A binder for this site on the DUF4468 domain-containing protein from Spirosoma had to solve a mixed chemical problem. Leucine, isoleucine, valine and methionine side chains lay exposed on strands and loops, interspersed with charges of both signs. Covering the nonpolar surface meant also accommodating polar groups that would otherwise be satisfied by water.

Target sequence: MKQALIVLGLAGLMQAALAKNELTDSVSYRSANALVTDMARLIRQHAYLNAITMVHRYDAWADTTQGCKLYIGEQIDLLGDPGEVEWYYIDFKQPIKANELKVVMGKNDNFILEASKSITKKIKRRVKNNQQLNQERNARLSILFLTDRKKRTVDFGQLQKQLSDIISQLIEN

Starting binder, a 74-residue minibinder of three helices: DEDDFDFEDYEKKLDRAAKKIPKIKDSKKLKSLYKAAAKQYKETEDSDNSAAFAILNKYLKYVLKFLEKQIKKL

A model of the two together, with the target as the first chain:
């Protein structure tokens, strides 16, 4: 009777471990592409600053077809005058180091997603002889989540936690 | 590294604000802009652990000065 109960307990633990491993392996196969896609969606939906004198607007998408790249467009309008869109990307083909992409908290659950110069490229577009030429350089990017509490559509405490969880899964182990 | 990029972009934004604010002649609009900028200035204070917050806070400090000067002229 005791040996049968122990055997059933061990079988249950083995079944749970096997099911957990299968689920973990499935998520691991697509986790980087899914993580970067989710990060892009969260940036596109919620990154913003409106201080009336200056408005930061963001666009973002993941390119998962050739490695895994996060593209970010930043447009800064000053006193109602639209700025040009500045384009950036981060390549997630290799895991990132800790501190290369991080959430930095401000007051009132405002936060910034900071991307270091070591992982971030800024794209400059030039026209020379009727050809568009793209140059890339290392650049820091700060993605602003600074929305008036009364105008937020989501809990920024949970949003920054969700972004931090995504980032932690992209860090080299 | 940080000095080259952050200073150039910051200076361009300030220069645009310094040229545009004196063209605003509506005192009510200026006071509304001042109130909004002051709120953001307060919310970005004491952010010594982030260069991005510090740069934004410094930008807002000068924008408030430009707005105050223009308000006093009217």

The structures and all effects on binding described here were computed, not measured. Each mutant was built on the best design so far, the incumbent, and compared with it. All substitutions were in the binder.

The mutant Asp6→Tyr + Lys13→Tyr + Ala37→Thr scored above the starting design. In helix 1, Tyr6 gave up a salt bridge to target Arg140 for a glancing contact, while Tyr13 lay against target Ile76, where the lysine had touched both Ile76 and Leu78. In helix 2, Thr37 made a hydrogen bond to target Thr53 that alanine could not offer. That bond or the aromatic cover may have helped, but the effects were not separable. This mutant became the incumbent.

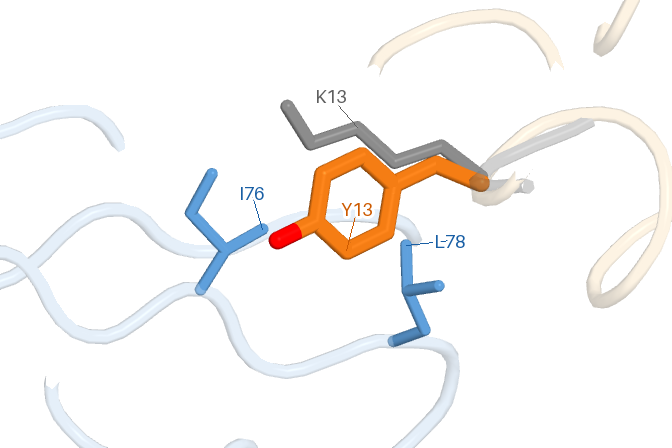
Lys13→Tyr beside target Ile76 and Leu78, with the old side chain in gray, the new in orange and target residues in blue. The close-ups each come from a single predicted structure, whose polar contacts are dashed; some don't hold up in repeat predictions, and the text doesn't count them.

Ala36→Gly + Glu43→Lys, both in helix 2, scored level with the incumbent. Glycine lost most of the packing against target Ile52. The charge reversal at 43 replaced bonds to target Asn108 and Arg149 with a salt bridge to target Asp148, which binder Lys39 relinquished. Contacts appeared to have been traded evenly, and the pair was not kept.

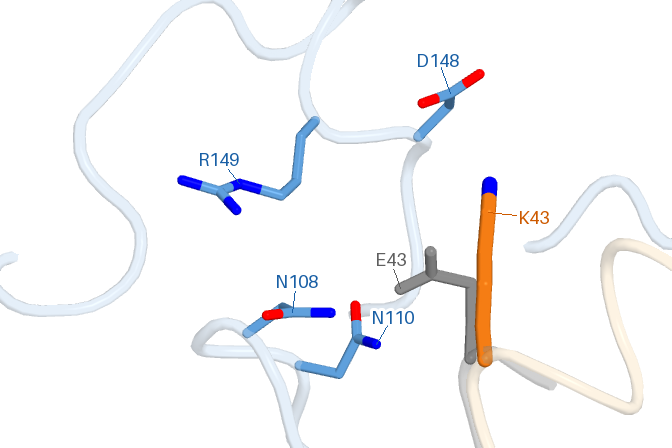
Glu43→Lys among target Asn108, Asn110, Asp148 and Arg149.

Glu43→Pro + Val63→Leu underperformed by a wide margin in silico. Proline lost the glutamate's polar contacts and, lacking an amide hydrogen, may have disturbed the end of helix 2. In helix 3, Leu63 only grazed target Thr53, against which the shorter valine had packed.

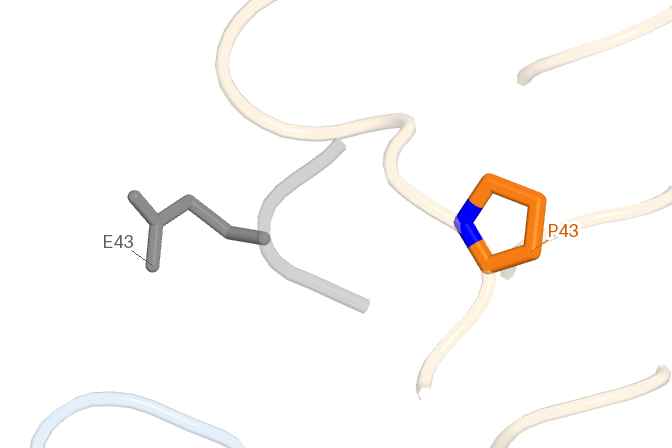
Glu43→Pro, with the old binder laid onto the new pose and no target residue near enough to draw.

The combination Glu2→Pro + Phe5→Leu + Ala36→Leu + Lys42→Gln scored below the incumbent. Pro2 abandoned the glutamate's contacts with target Lys117 and Arg140, and position 42 lost its backbone hydrogen bond to target Lys107. Leu36 met target Ile52 as alanine had, and position 5 remained without a steady partner. Losses at the polar margins were a plausible cause.

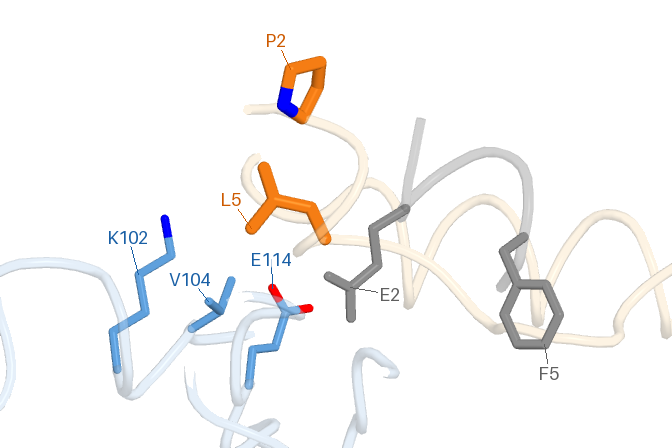
Glu2→Pro and Phe5→Leu, with the old binder laid onto the new pose and target Lys102, Val104 and Glu114 drawn.

Glu2→Trp + Asp9→Glu + Lys39→Arg underperformed in silico. Trp2 left target Lys117 and Arg140 to rest on Arg137. The other substitutions conserved charge yet lost their salt bridges, position 9 to target Lys122 and position 39 to target Asp148, suggesting that reach and geometry mattered as well as sign.

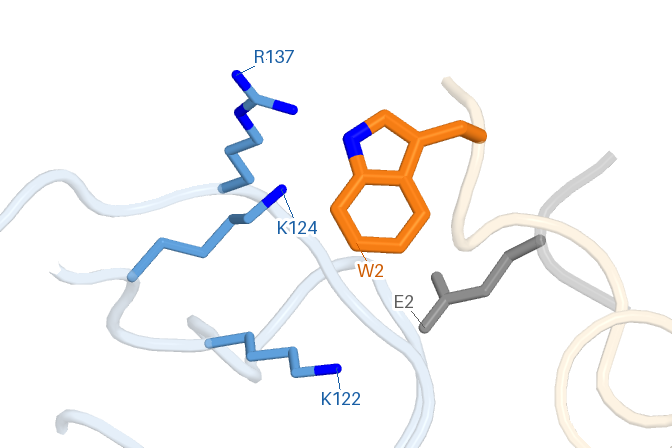
Glu2→Trp, with the old binder laid onto the new pose, near target Lys122, Lys124 and Arg137.

With Glu43→Ser + Phe53→Leu, the design scored below the incumbent. The Phe53 ring in helix 3 had covered target Val104, Met105, Gly106, Phe111, Ile112 and Leu146, whereas leucine reached only Ile112 and Leu146. Serine lost the bonds to target Asn108 and Arg149, and the binder shifted on the surface. Either loss could have been responsible.

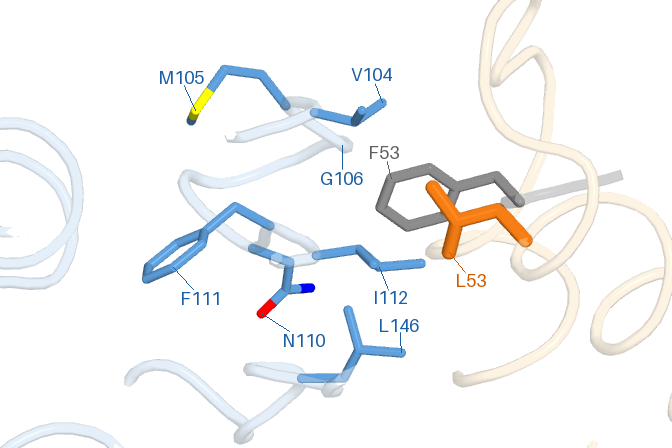
Phe53→Leu against the target patch around Val104, Gly106, Phe111 and Ile112.

Ala17→Thr + Ala36→Gly + Glu43→Lys outperformed the incumbent in silico and replaced it. Gly36 again withdrew from target Ile52, and Lys43 again paired with target Asp148. Since those substitutions alone had been neutral, the gain in this background pointed to Thr17 in helix 1. It only brushed target Thr53, Leu78 and Leu79, so its effect may have been indirect: binder Leu56 now packed against target Leu49, and binder Tyr59 took over from Thr37 in bonding to target Thr53.

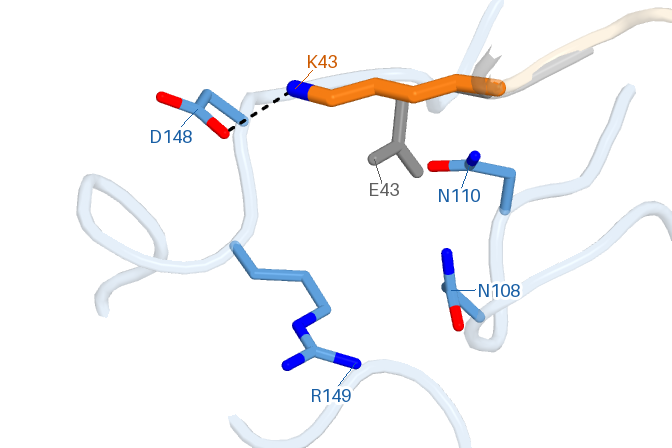
Glu43→Lys, in the mutant carrying Thr17, with target Asn108, Asn110, Asp148 and Arg149.

Tyr6→Asp + Tyr10→Glu + Lys20→Gly, all in helix 1, scored below the new incumbent. Tyr6 had by now settled against target Arg140 and hydrogen-bonded to Ser142; aspartate paired with Arg137 instead. Position 10 had no steady contact in either form. Gly20 removed a side chain that suited its mixed surroundings, with methylenes on target Leu78 and Leu79 and an amine paired with Asp81. Glycine may also have weakened the helix.

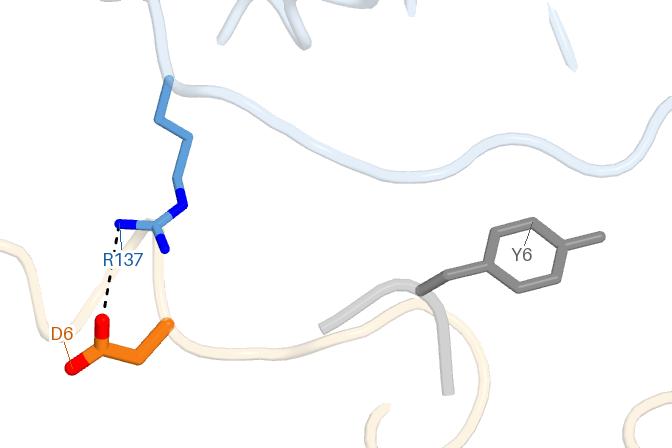
Tyr6→Asp near target Arg137, with the old binder laid onto the new pose.

Arg16→Ile + Ser50→His + Phe53→Tyr scored on a par with the incumbent and was not retained. Ile16 preserved the contact with target Leu78. His50, in the loop before helix 3, kept the hydrogen bond to target Glu114 and added packing against it. Tyr53 bonded to the backbone of target Gly106 but lost Val104 and Phe111, so a second aromatic seemed tolerable there.

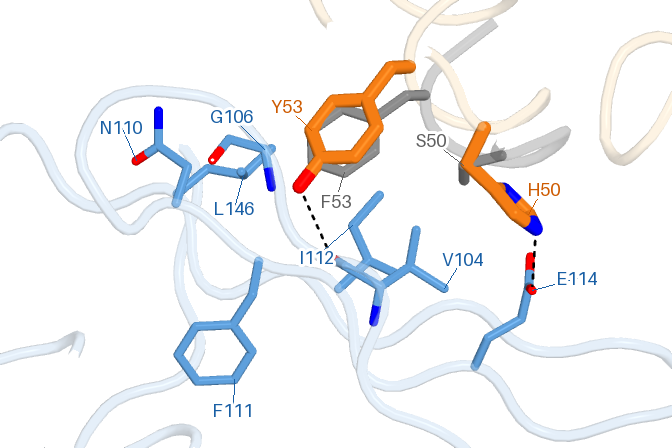
Phe53→Tyr and Ser50→His beside target Val104, Gly106, Ile112 and Glu114.

Glu45→Asp + Asn49→Ser + Ser50→His + Ile55→Leu scored above the incumbent and was carried forward. His50 again lay on target Val104 and Glu114, offering more surface than serine while still hydrogen-bonding. In the same loop, position 45 gained a backbone hydrogen bond to target Lys107. Ser49 and Leu55 had no steady partners. A better-seated loop was a reasonable inference, though no substitution could be credited alone.

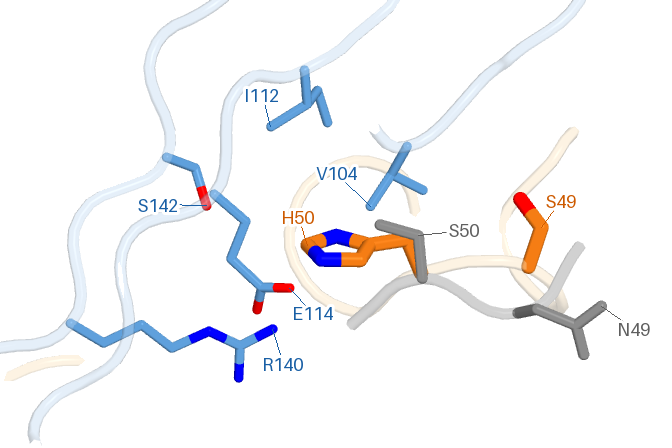
Ser50→His and Asn49→Ser, with target Val104, Ile112, Glu114, Arg140 and Ser142.

Phe5→Glu + Arg16→Ile outperformed that design in silico and became the incumbent. Phe5 had come to lie against target Lys122 and Arg137; glutamate instead formed a salt bridge with Arg137. Nearby, binder Glu2 gained a salt bridge to target Arg140 and a hydrogen bond to the Lys117 backbone. Ile16 covered target Leu78 with a wholly nonpolar side chain. Both substitutions plausibly matched their surroundings better.

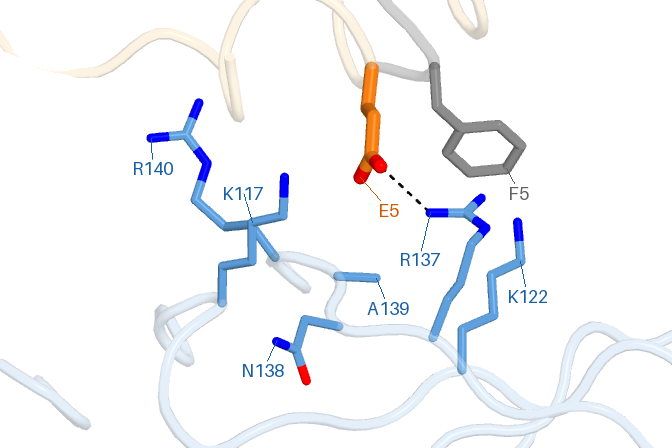
Phe5→Glu among target Lys117, Lys122, Arg137 and Arg140.

Phe53→Ile + Lys61→Ile scored below the incumbent. Of the patch that the ring had spanned, Ile53 retained only target Ile112, while position 61 in helix 3 had no steady contact before or after. The result echoed the leucine mutant and suggested a need for a broad, flat side chain, although the substitution at 61 may have contributed.

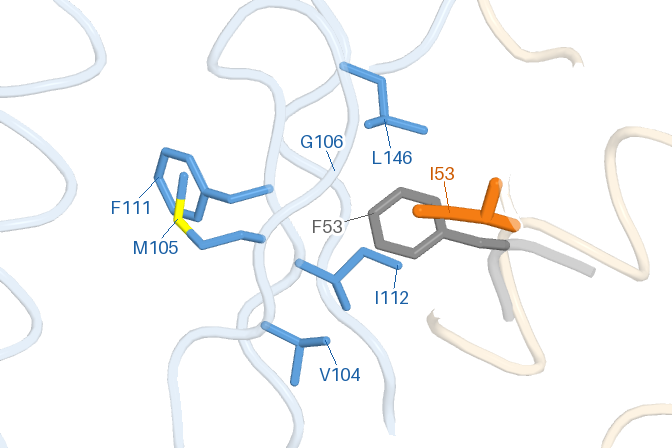
Phe53→Ile over target Val104, Met105, Gly106, Phe111, Ile112 and Leu146.

Asp1→Ser + Glu2→Asp + Lys61→Ile underperformed in silico. Ser1 lost the salt bridge to target Lys117. The shorter Asp2 still touched target Arg140 but no longer formed a salt bridge with it or reached the Lys117 backbone. The N-terminus apparently needed both charge and reach, with Ile61 again clouding the attribution.

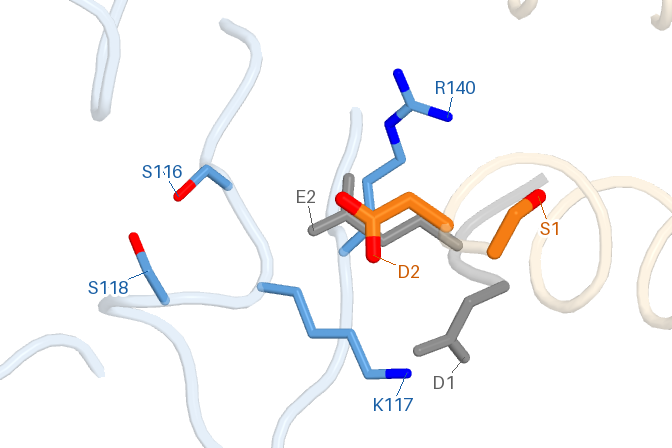
Glu2→Asp and Asp1→Ser near target Ser116, Lys117, Ser118 and Arg140.

Thr17→Ser + Leu56→Phe scored far below the incumbent. Ser17 retained only a faint contact with target Leu79. In helix 3, Phe56 extended beyond target Leu49 to Ala51 and Met54, while distant binder Glu2 lost its hold and binder Glu5 and Asp9 took up target Arg140. The bulkier ring may have displaced the binder, but the contacts did not explain so large a drop.

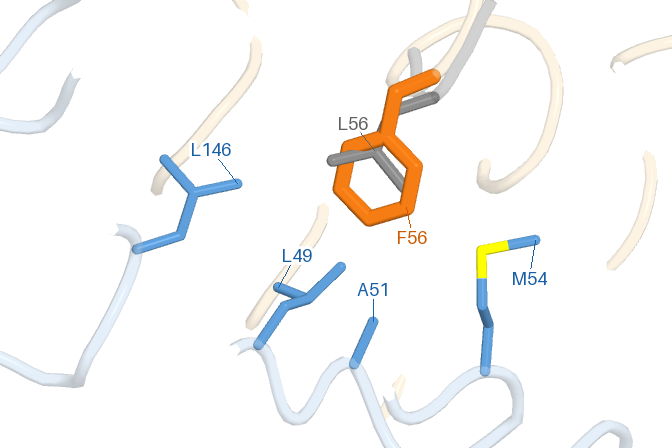
Leu56→Phe with target Leu49, Ala51, Met54 and Leu146.

Lys39→Glu + Thr44→Phe scored about even with the incumbent, which stayed in place. Position 39 had no steady partner with either charge. In the loop, Phe44 exchanged a backbone hydrogen bond to target Lys107 for packing against Leu49 and Leu146, and binder Gln40 lost its bond to target Asp148. The nonpolar gain seemed to offset the polar losses.

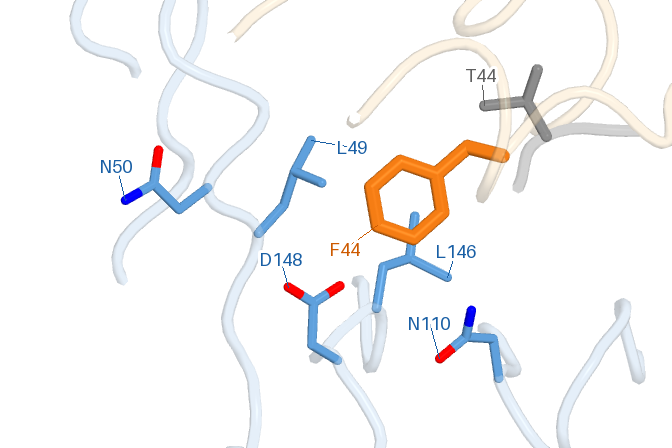
Thr44→Phe beside target Leu49, Asn50, Asn110, Leu146 and Asp148.

The best design overall was thus the mutant that added Phe5→Glu + Arg16→Ile to the earlier accepted substitutions. It scored far above the start, with a confidently predicted interface.

Final sequence: DEDDEYFEDYEKYLDITAKKIPKIKDSKKLKSLYKGTAKQYKKTDDSDSHAAFALLNKYLKYVLKFLEKQIKKL

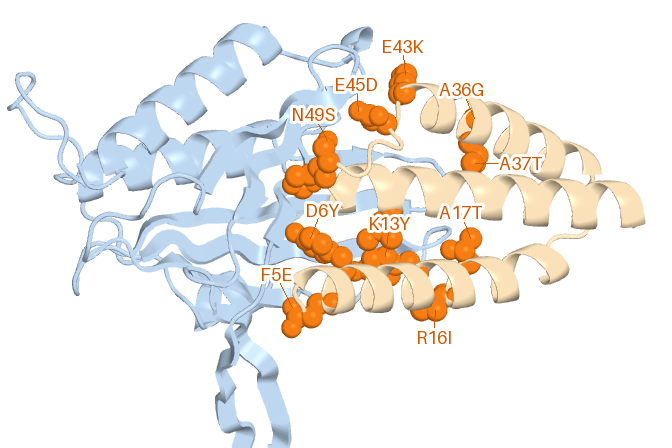
The final complex, with the target in pale blue, the binder in pale orange and side chains that differ from the start as orange spheres.

For this target, the predictions favored nonpolar cover framed by well-placed charges, with the caution that substitutions were tested in groups. Helix 3 called for an aromatic at 53 over target Val104 to Gly106, Phe111 and Ile112, with leucine at 56 and valine at 63. Helix 1 covered target Met54, Ile76 and Leu78 with Tyr10, Tyr13 and Ile16, and did well with threonine at 17. Acids at 1, 2, 3 and 5 complemented target Lys117, Arg137 and Arg140, assisted by Tyr6. Lysines at 20 and 43 met target Asp81 and Asp148, while His50 and Tyr59 combined packing with hydrogen bonds to target Glu114 and Thr53. The predictions disfavored designs with an aliphatic residue at 53, extra bulk at 56 or 63, proline at 2 or 43, glycine at 20, or shortened or neutralized acids at the N-terminus.